Mutations in a nanobody modelled against a thioesterase-like protein

The binder covered a patch of beta strands and adjoining loops where exposed hydrophobic side chains lay beside a cluster of arginines and acidic residues. This surface belonged to a fluoroacetyl-CoA-specific thioesterase-like domain-containing protein from the Nitrospinae/Tectomicrobia group, and the binder was a 118-residue nanobody (VHH). Nothing was measured in a laboratory; all structures and effects were computed.

Target sequence: MGIEDIPGGAEGAYTVTVAEEHVPPHLRGTNAEVVSTPDLVRFMELACFGAIEPYLAPDFTSVGTVVHLKHLAGTPTGMRLEARARLVERDRRRFVFEAEIFDEEEKVAEGRHERFAVPRERSNEKLAGKIAKVRGRA

Starting nanobody sequence: QVKLEESGGGLVQAGGSLRLSCAASGSTSDLLTMGWFRQAPGKEREFVADISILFDYAYYADSVKGRFTIYRDNYKNTVYLQMNSLKPEDTAVYYCNARLIGSTEHYWGQGTQVTVSS

Here is the predicted structure of the unmutated complex.
């Protein structure tokens, strides 16, 4: 009955120190260099990925399908962030996570994320067609 | 918002084959999966197989692996279930099922009867 060996409430975390590469281009060089919302989304995804990847069969991984994130506060360069995720629902290959991100002072984001387990090697004719079009450029 | 139309059920002798089809219409741009569940009399509805529309791969219940094949038409929102080596235990109403990205809702067809005589 599908992948049933993932523990209920599986947890993941991702820690990073905010660096210049995480600052939106339009804020770089200003006195308001803070981590971008898209990077917080990426950090949330990494925490969610880490929560279930160790439990998936070696020929499977997961890909994101839905992201919802509230950016609650800014975090400057040099400060550490920790994204924390927990699995709250699963339906065969569909996984739903709740996540929070904290800096050294406060919670700075919260969200929900969905991932779907997929084989690492898969036939996908639509994608193959797009790749061939790019490679052929005729 | 998604409508599912099924066909292909019937009566067949054990060892025989049938092909079910299910066409999706309506708001289909965010289909995640399409597939089949079945329900025998007095039993709970159980998963049979689905195909990820988004990721283009099939997934099967253990009880049907090697005997059933699910596939889709590349140009339509239609999925097919090829059922080979049918057994009396496969007798059930087969329901087409669809899921959308980010939705908790299941969309169901009307069901089609498959009867496998011994």
């Amino acid at each position: 009955m599908g992948i049933e060996d993932i523990p209920g409430g599986a947890e993941g975390a991702y820690t990073v120190t905010v660096a210049e590469e995480h600052v939106p281009p339009h804020l770089r060089g200003t006195n308001a260099e803070v981590v971008s919302t898209p990077d917080l989304v990426r950090f949330m995804e990494l925490a969610c990925f880490g929560a279930i990847e160790p439990y998936l069969a070696p020929d499977f991984t997961s890909v994101g399908t839905v992201v919802h994130l509230k950016h609650l506060a800014g975090t400057p360069t040099g400060m550490r962030l920790e994204a924390r995720a927990r699995l709250v629902e699963r339906d065969r290959r569909r996984f739903v996570f709740e996540a929070e991100i904290f800096d050294e002072e406060e919670k700075v984001a919260e969200g929900r994320h969905e991932r779907f387990a997929v084989p690492r090697e898969r036939s996908n004719e639509k994608l193959a067609g797009k790749i061939a079009k790019v490679r052929g450029r005729a | 918002q998604v409508k599912l139309e099924e066909s292909g059920g019937g009566l067949v002798q054990a060892g025989g084959s049938l092909r079910l089809s299910c066409a999706a219409s309506g708001s289909t741009s965010d289909l995640l999966t399409m597939g089949w569940f079945r329900q025998a009399p007095g039993k709970e509805r159980e998963f049979v197989a689905d195909i990820s529309i988004l990721f283009d791969y099939a997934y099967y219940a253990d009880s049907v692996k090697g005997r059933f094949t699910i596939y889709r038409d590349n140009y339509k929102n239609t999925v097919y279930l090829q059922m080979n080596s049918l057994k009396p235990e496969d007798t059930a109403v087969y329901y087409c099922n669809a899921r959308l990205i980010g939705s908790t809702e299941h969309y169901w067809g009307q069901g089609t009867q498959v009867t496998v005589s011994s």

Residues were numbered sequentially along each chain, without an antibody scheme. Initially, binder L32 and T33 in CDR1 and F55 and Y57 in CDR2 gathered around target F116, while binder D50 and R99 formed salt bridges with target R93 and D91, respectively. Each step was made from, and compared with, the parent sequence, meaning the best design up to that point.

With S52->W in CDR2, predicted binding came out weaker than for the parent sequence. The serine had only grazed target F116, and the variant could not be placed reliably on the target. The indole was probably too bulky for the space beside that ring.

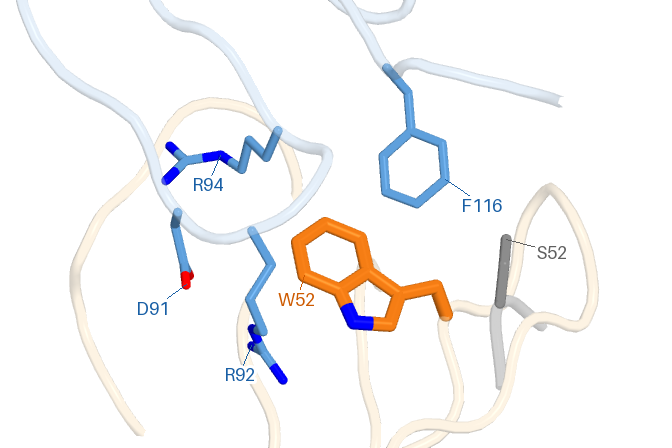
S52->W with target D91, R92, R94 and F116, showing the old side chain in gray, the new one in orange and target residues in blue. Dashes in these pictures mark polar contacts in a single prediction; a bond that most other predictions lack is treated as absent in the text.

Taken alone, L32->V in CDR1 was predicted to loosen binding. The leucine had rested against target F116, whereas the valine variant had no dependable pose. Valine is one carbon shorter and may have failed to reach the ring.

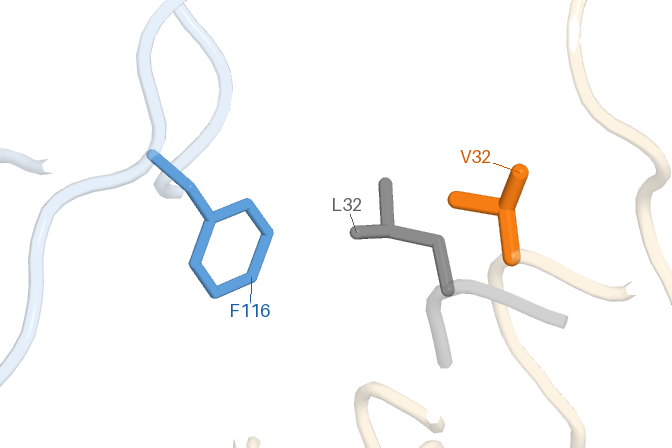
L32->V with target F116.

The computed effect of D56->Y in CDR2 was unfavorable. The aspartate had lain against target N124 and hydrogen-bonded to the backbone of target E125. The variant's placement was uncertain, but a large aromatic group would plausibly struggle to reproduce that short polar link.

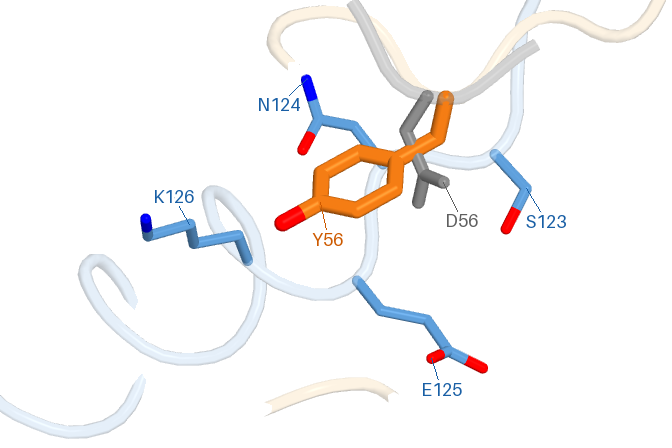
D56->Y with target S123, N124, E125 and K126.

With L32->I, modelled binding was weaker than for the parent sequence. No reliable pose showed whether the contact with target F116 survived. Isoleucine matches leucine in size and hydrophobicity but branches nearer the backbone, suggesting that shape mattered here.

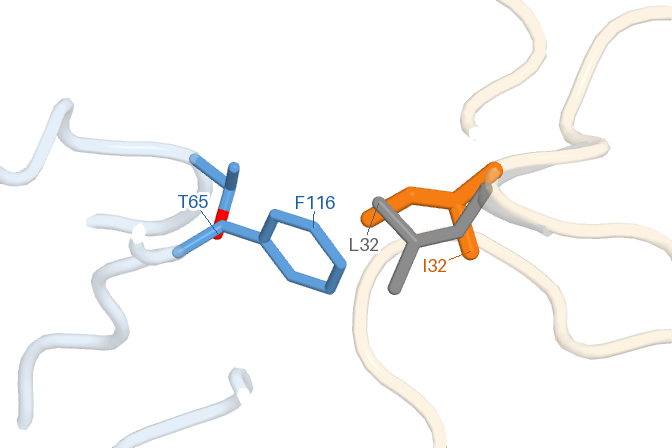
L32->I, overlaid on the parent pose, with target T65 and F116.

The I101->Y variant, mutated in CDR3, was expected to bind less tightly than the parent sequence. The isoleucine had made only glancing contact with target T65 and V66, and the tyrosine could not be located with confidence. Such marginal contacts did not explain the loss.

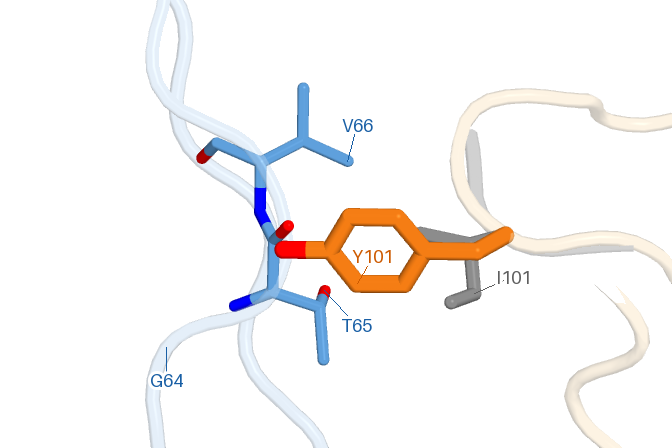
I101->Y, overlaid on the parent pose, with target G64, T65 and V66.

For H106->Q in CDR3, the predicted effect was about neutral. Histidine and glutamine each just brushed target D91, consistent with an exchange of polar groups at a lightly engaged position. The parent sequence kept its histidine.

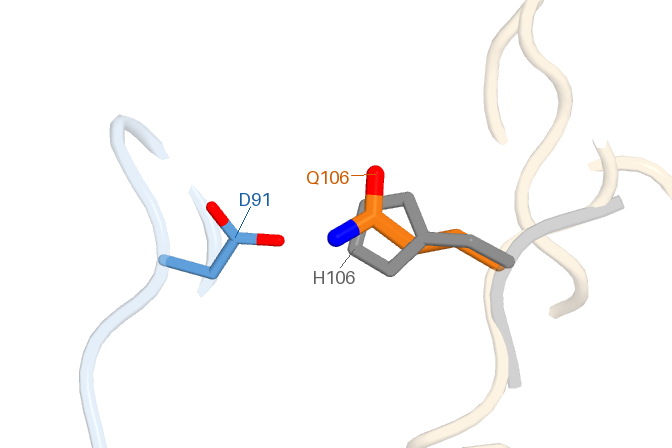
H106->Q with target D91.

With G102->Q in CDR3, computed binding came out weaker. The glycine had sat at the limit of contact with target V66 and E114, and the variant lacked a well-defined binding mode. An added side chain may have crowded the surface or restricted a loop shape available to glycine.

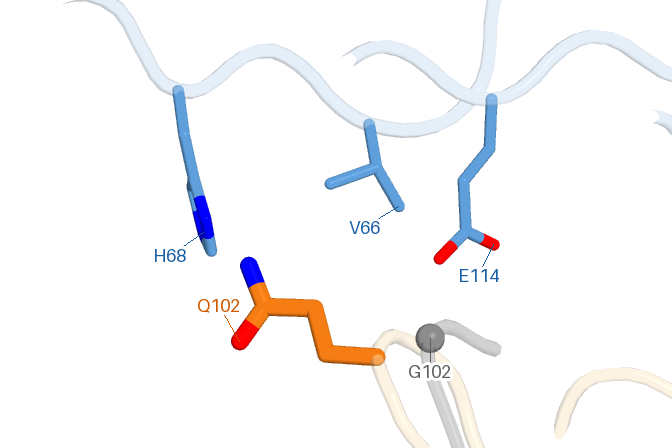
G102->Q with target V66, H68 and E114.

On its own, L32->R was predicted to give looser binding than the parent sequence. Leucine's packing against target F116 gave way to an uncertain pose. A charged group probably suited this spot poorly, although the valine and isoleucine results pointed to a broader preference for leucine's shape.

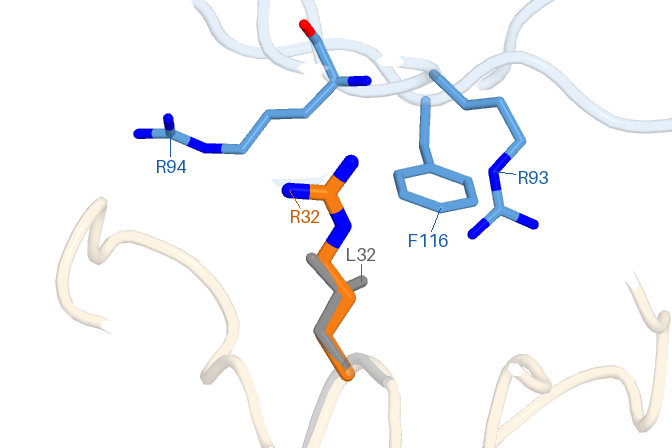
L32->R, overlaid on the parent pose, with target R93, R94 and F116.

The modelled effect of F55->L + Y57->F in CDR2 was unfavorable. Binder F55 had covered target V63, T65, F116 and V118, while binder Y57 had lain against target R93, F116, V118 and P119 and hydrogen-bonded to the backbone of A117. The variant yielded no trustworthy pose. Loss of the ring at 55, the hydroxyl at 57, or both could have been responsible.

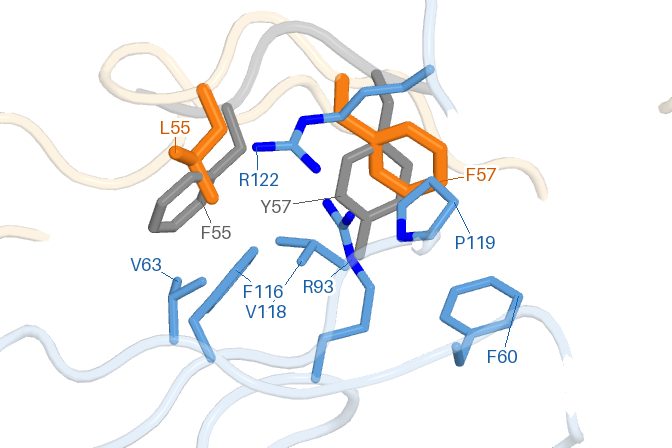
F55->L + Y57->F with target F60, V63, R93, F116, V118, P119 and R122.

With F55->I, predicted binding fell below that of the parent sequence. This step isolated position 55, although the new contacts could not be assigned. A smaller, branched side chain probably could not replace the flat ring across target V63, T65, F116 and V118, which may also have applied to leucine.

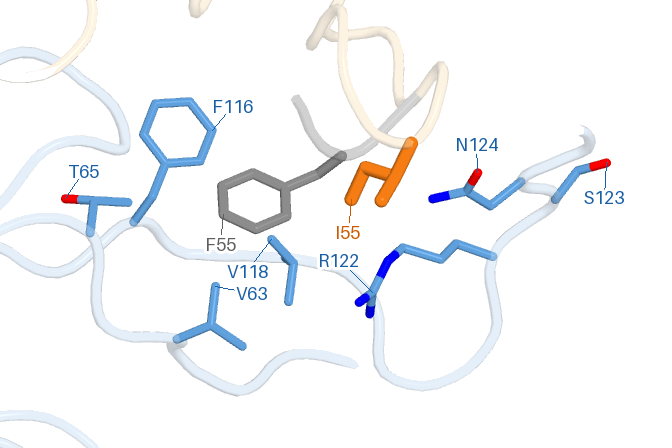
F55->I, overlaid on the parent pose, with target residues including V63, T65, F116 and V118.

The D56->S + Y57->V variant was expected to hold the target less tightly than the parent sequence. Both original residues had hydrogen-bonded to the target backbone, at E125 and A117 respectively, and the variant had no convincing placement. Shorter side chains may have sacrificed those bonds and the tyrosine's broad packing, but the two effects could not be separated. The starting design remained the parent sequence.

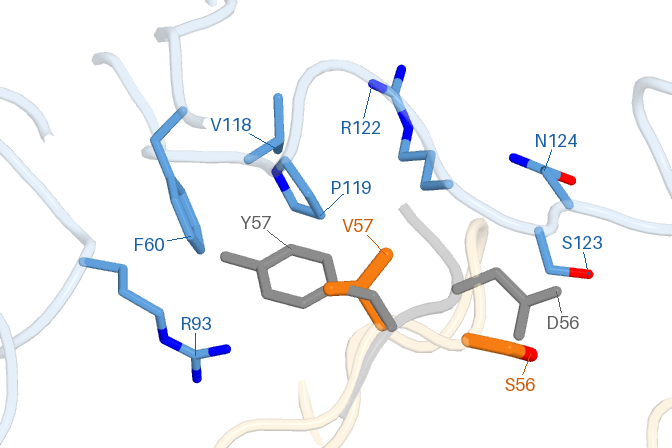
D56->S + Y57->V, overlaid on the parent pose, with target residues including R93, V118, P119 and N124.

For M34->I + S52->A, in CDR1 and CDR2, the computed effect was favorable, and both mutations were carried forward. Neither residue at position 34 made a consistent target contact, whereas A52 packed against target F116, which the serine had only skimmed. Elsewhere, binder F37 gained packing against target R92, and binder H106 gained a hydrogen bond to target D91. A preference for a small nonpolar residue at 52 would fit both this result and the tryptophan result. However, I34 might have helped by adjusting the nanobody's interior, so neither mutation could be credited alone.

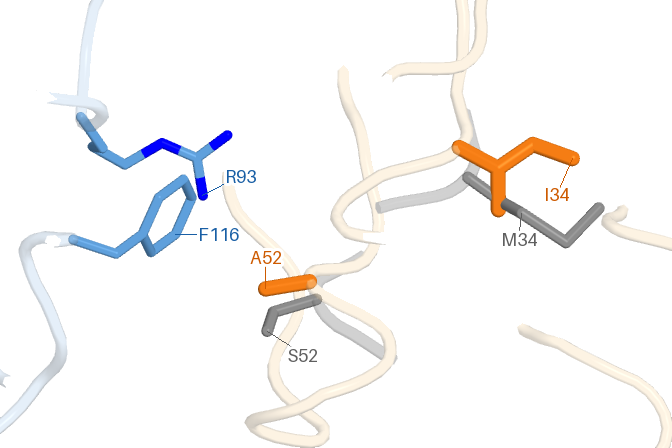
M34->I + S52->A with target R93 and F116.

With R99->L in CDR3, predicted binding came out far stronger than for the parent sequence, and the mutation was retained. The arginine had packed against target D91 and formed a salt bridge with it, but had also held a positive charge near target R92 and R94. Leucine touched all three only lightly. Relief of charge repulsion probably outweighed the lost salt bridge, illustrating why an ion pair should be judged together with its neighbors.

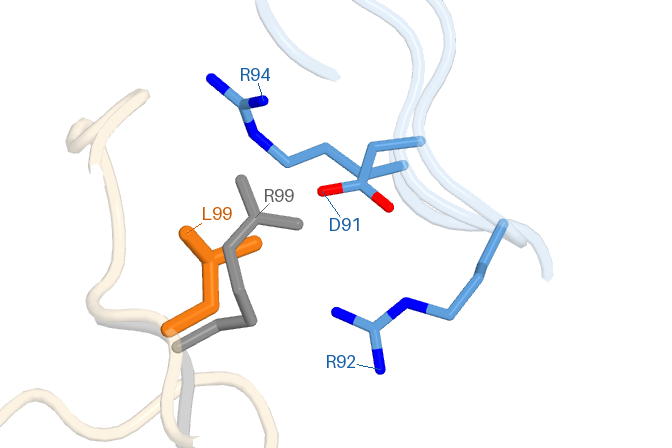
R99->L with target D91, R92 and R94.

The D50->N + L54->R variant, with both mutations in CDR2, was predicted to bind far less tightly than the parent sequence and was not kept. Binder D50 had by then formed salt bridges with both target R92 and R93, while binder L54 had scarcely reached target T65. No reliable pose emerged for the variant. Removing a negative charge and adding a positive one plausibly clashed with this arginine-rich surface, although each mutation's share was unknown.

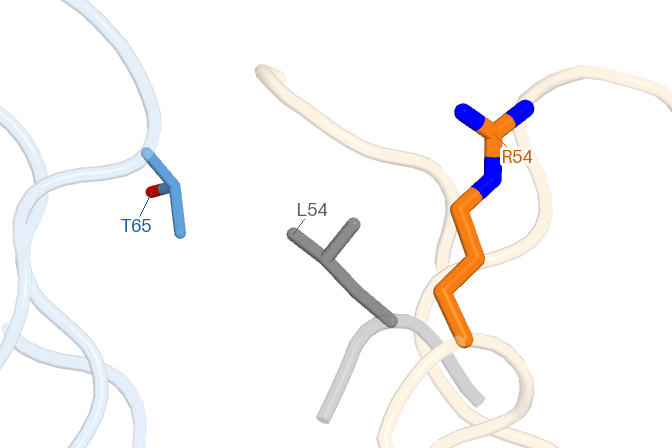
L54->R from the double variant, overlaid on the parent pose, with target T65.

The modelled effect of T104->S in CDR3 was favorable, and the mutation was carried forward. Threonine had made only slight contact with target E89, R94 and R112, whereas serine hydrogen-bonded to E89 and R94. Losing the methyl group may have freed the hydroxyl, which can both donate and accept hydrogen bonds, to engage these oppositely charged residues.

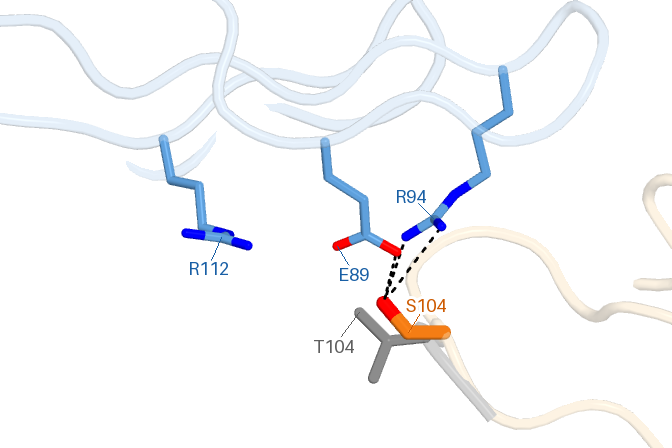
T104->S with target E89, R94 and R112.

The best design overall carried M34->I + S52->A + R99->L + T104->S. It was predicted to bind far better than the starting design, and its interface was modelled with confidence.

Final nanobody sequence: QVKLEESGGGLVQAGGSLRLSCAASGSTSDLLTIGWFRQAPGKEREFVADIAILFDYAYYADSVKGRFTIYRDNYKNTVYLQMNSLKPEDTAVYYCNALLIGSSEHYWGQGTQVTVSS

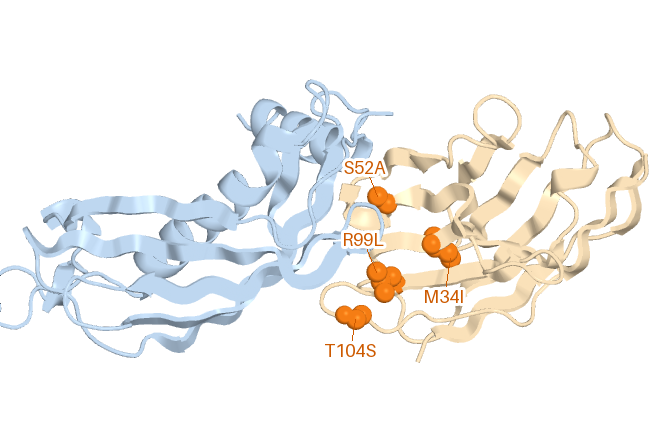
The whole final complex, with the target in pale blue, the binder in pale orange and side chains that differ from the start as orange spheres.

Overall, the predictions favored a closely fitted hydrophobic cluster around target F116, built from binder L32, T33, A52, F55 and Y57. Leucine was preferred at 32 and an aromatic ring at 55. A small residue at 52 and tyrosine at 57, with its hydrogen bonds to target R93 and the A117 backbone, also appeared suitable, although that evidence came largely from paired mutations. Aspartate was preferred to tyrosine at 56, despite not being among the final design's main contacts.

Along the target's charged stretch from E89 to R94, the favored design placed an acid at binder position 50 against R92 and R93, an uncharged residue at 99, a small hydroxyl at 104 and a hydrogen-bonding partner for D91 at 106. Binder F37, F47 and Y59, which were never varied, supplied aromatic packing against target R92 or R93. The predictions argued against added bulk at 52, 101 or 102, beta-branched replacements at 32 or 55, and especially positive charge near the target's arginines.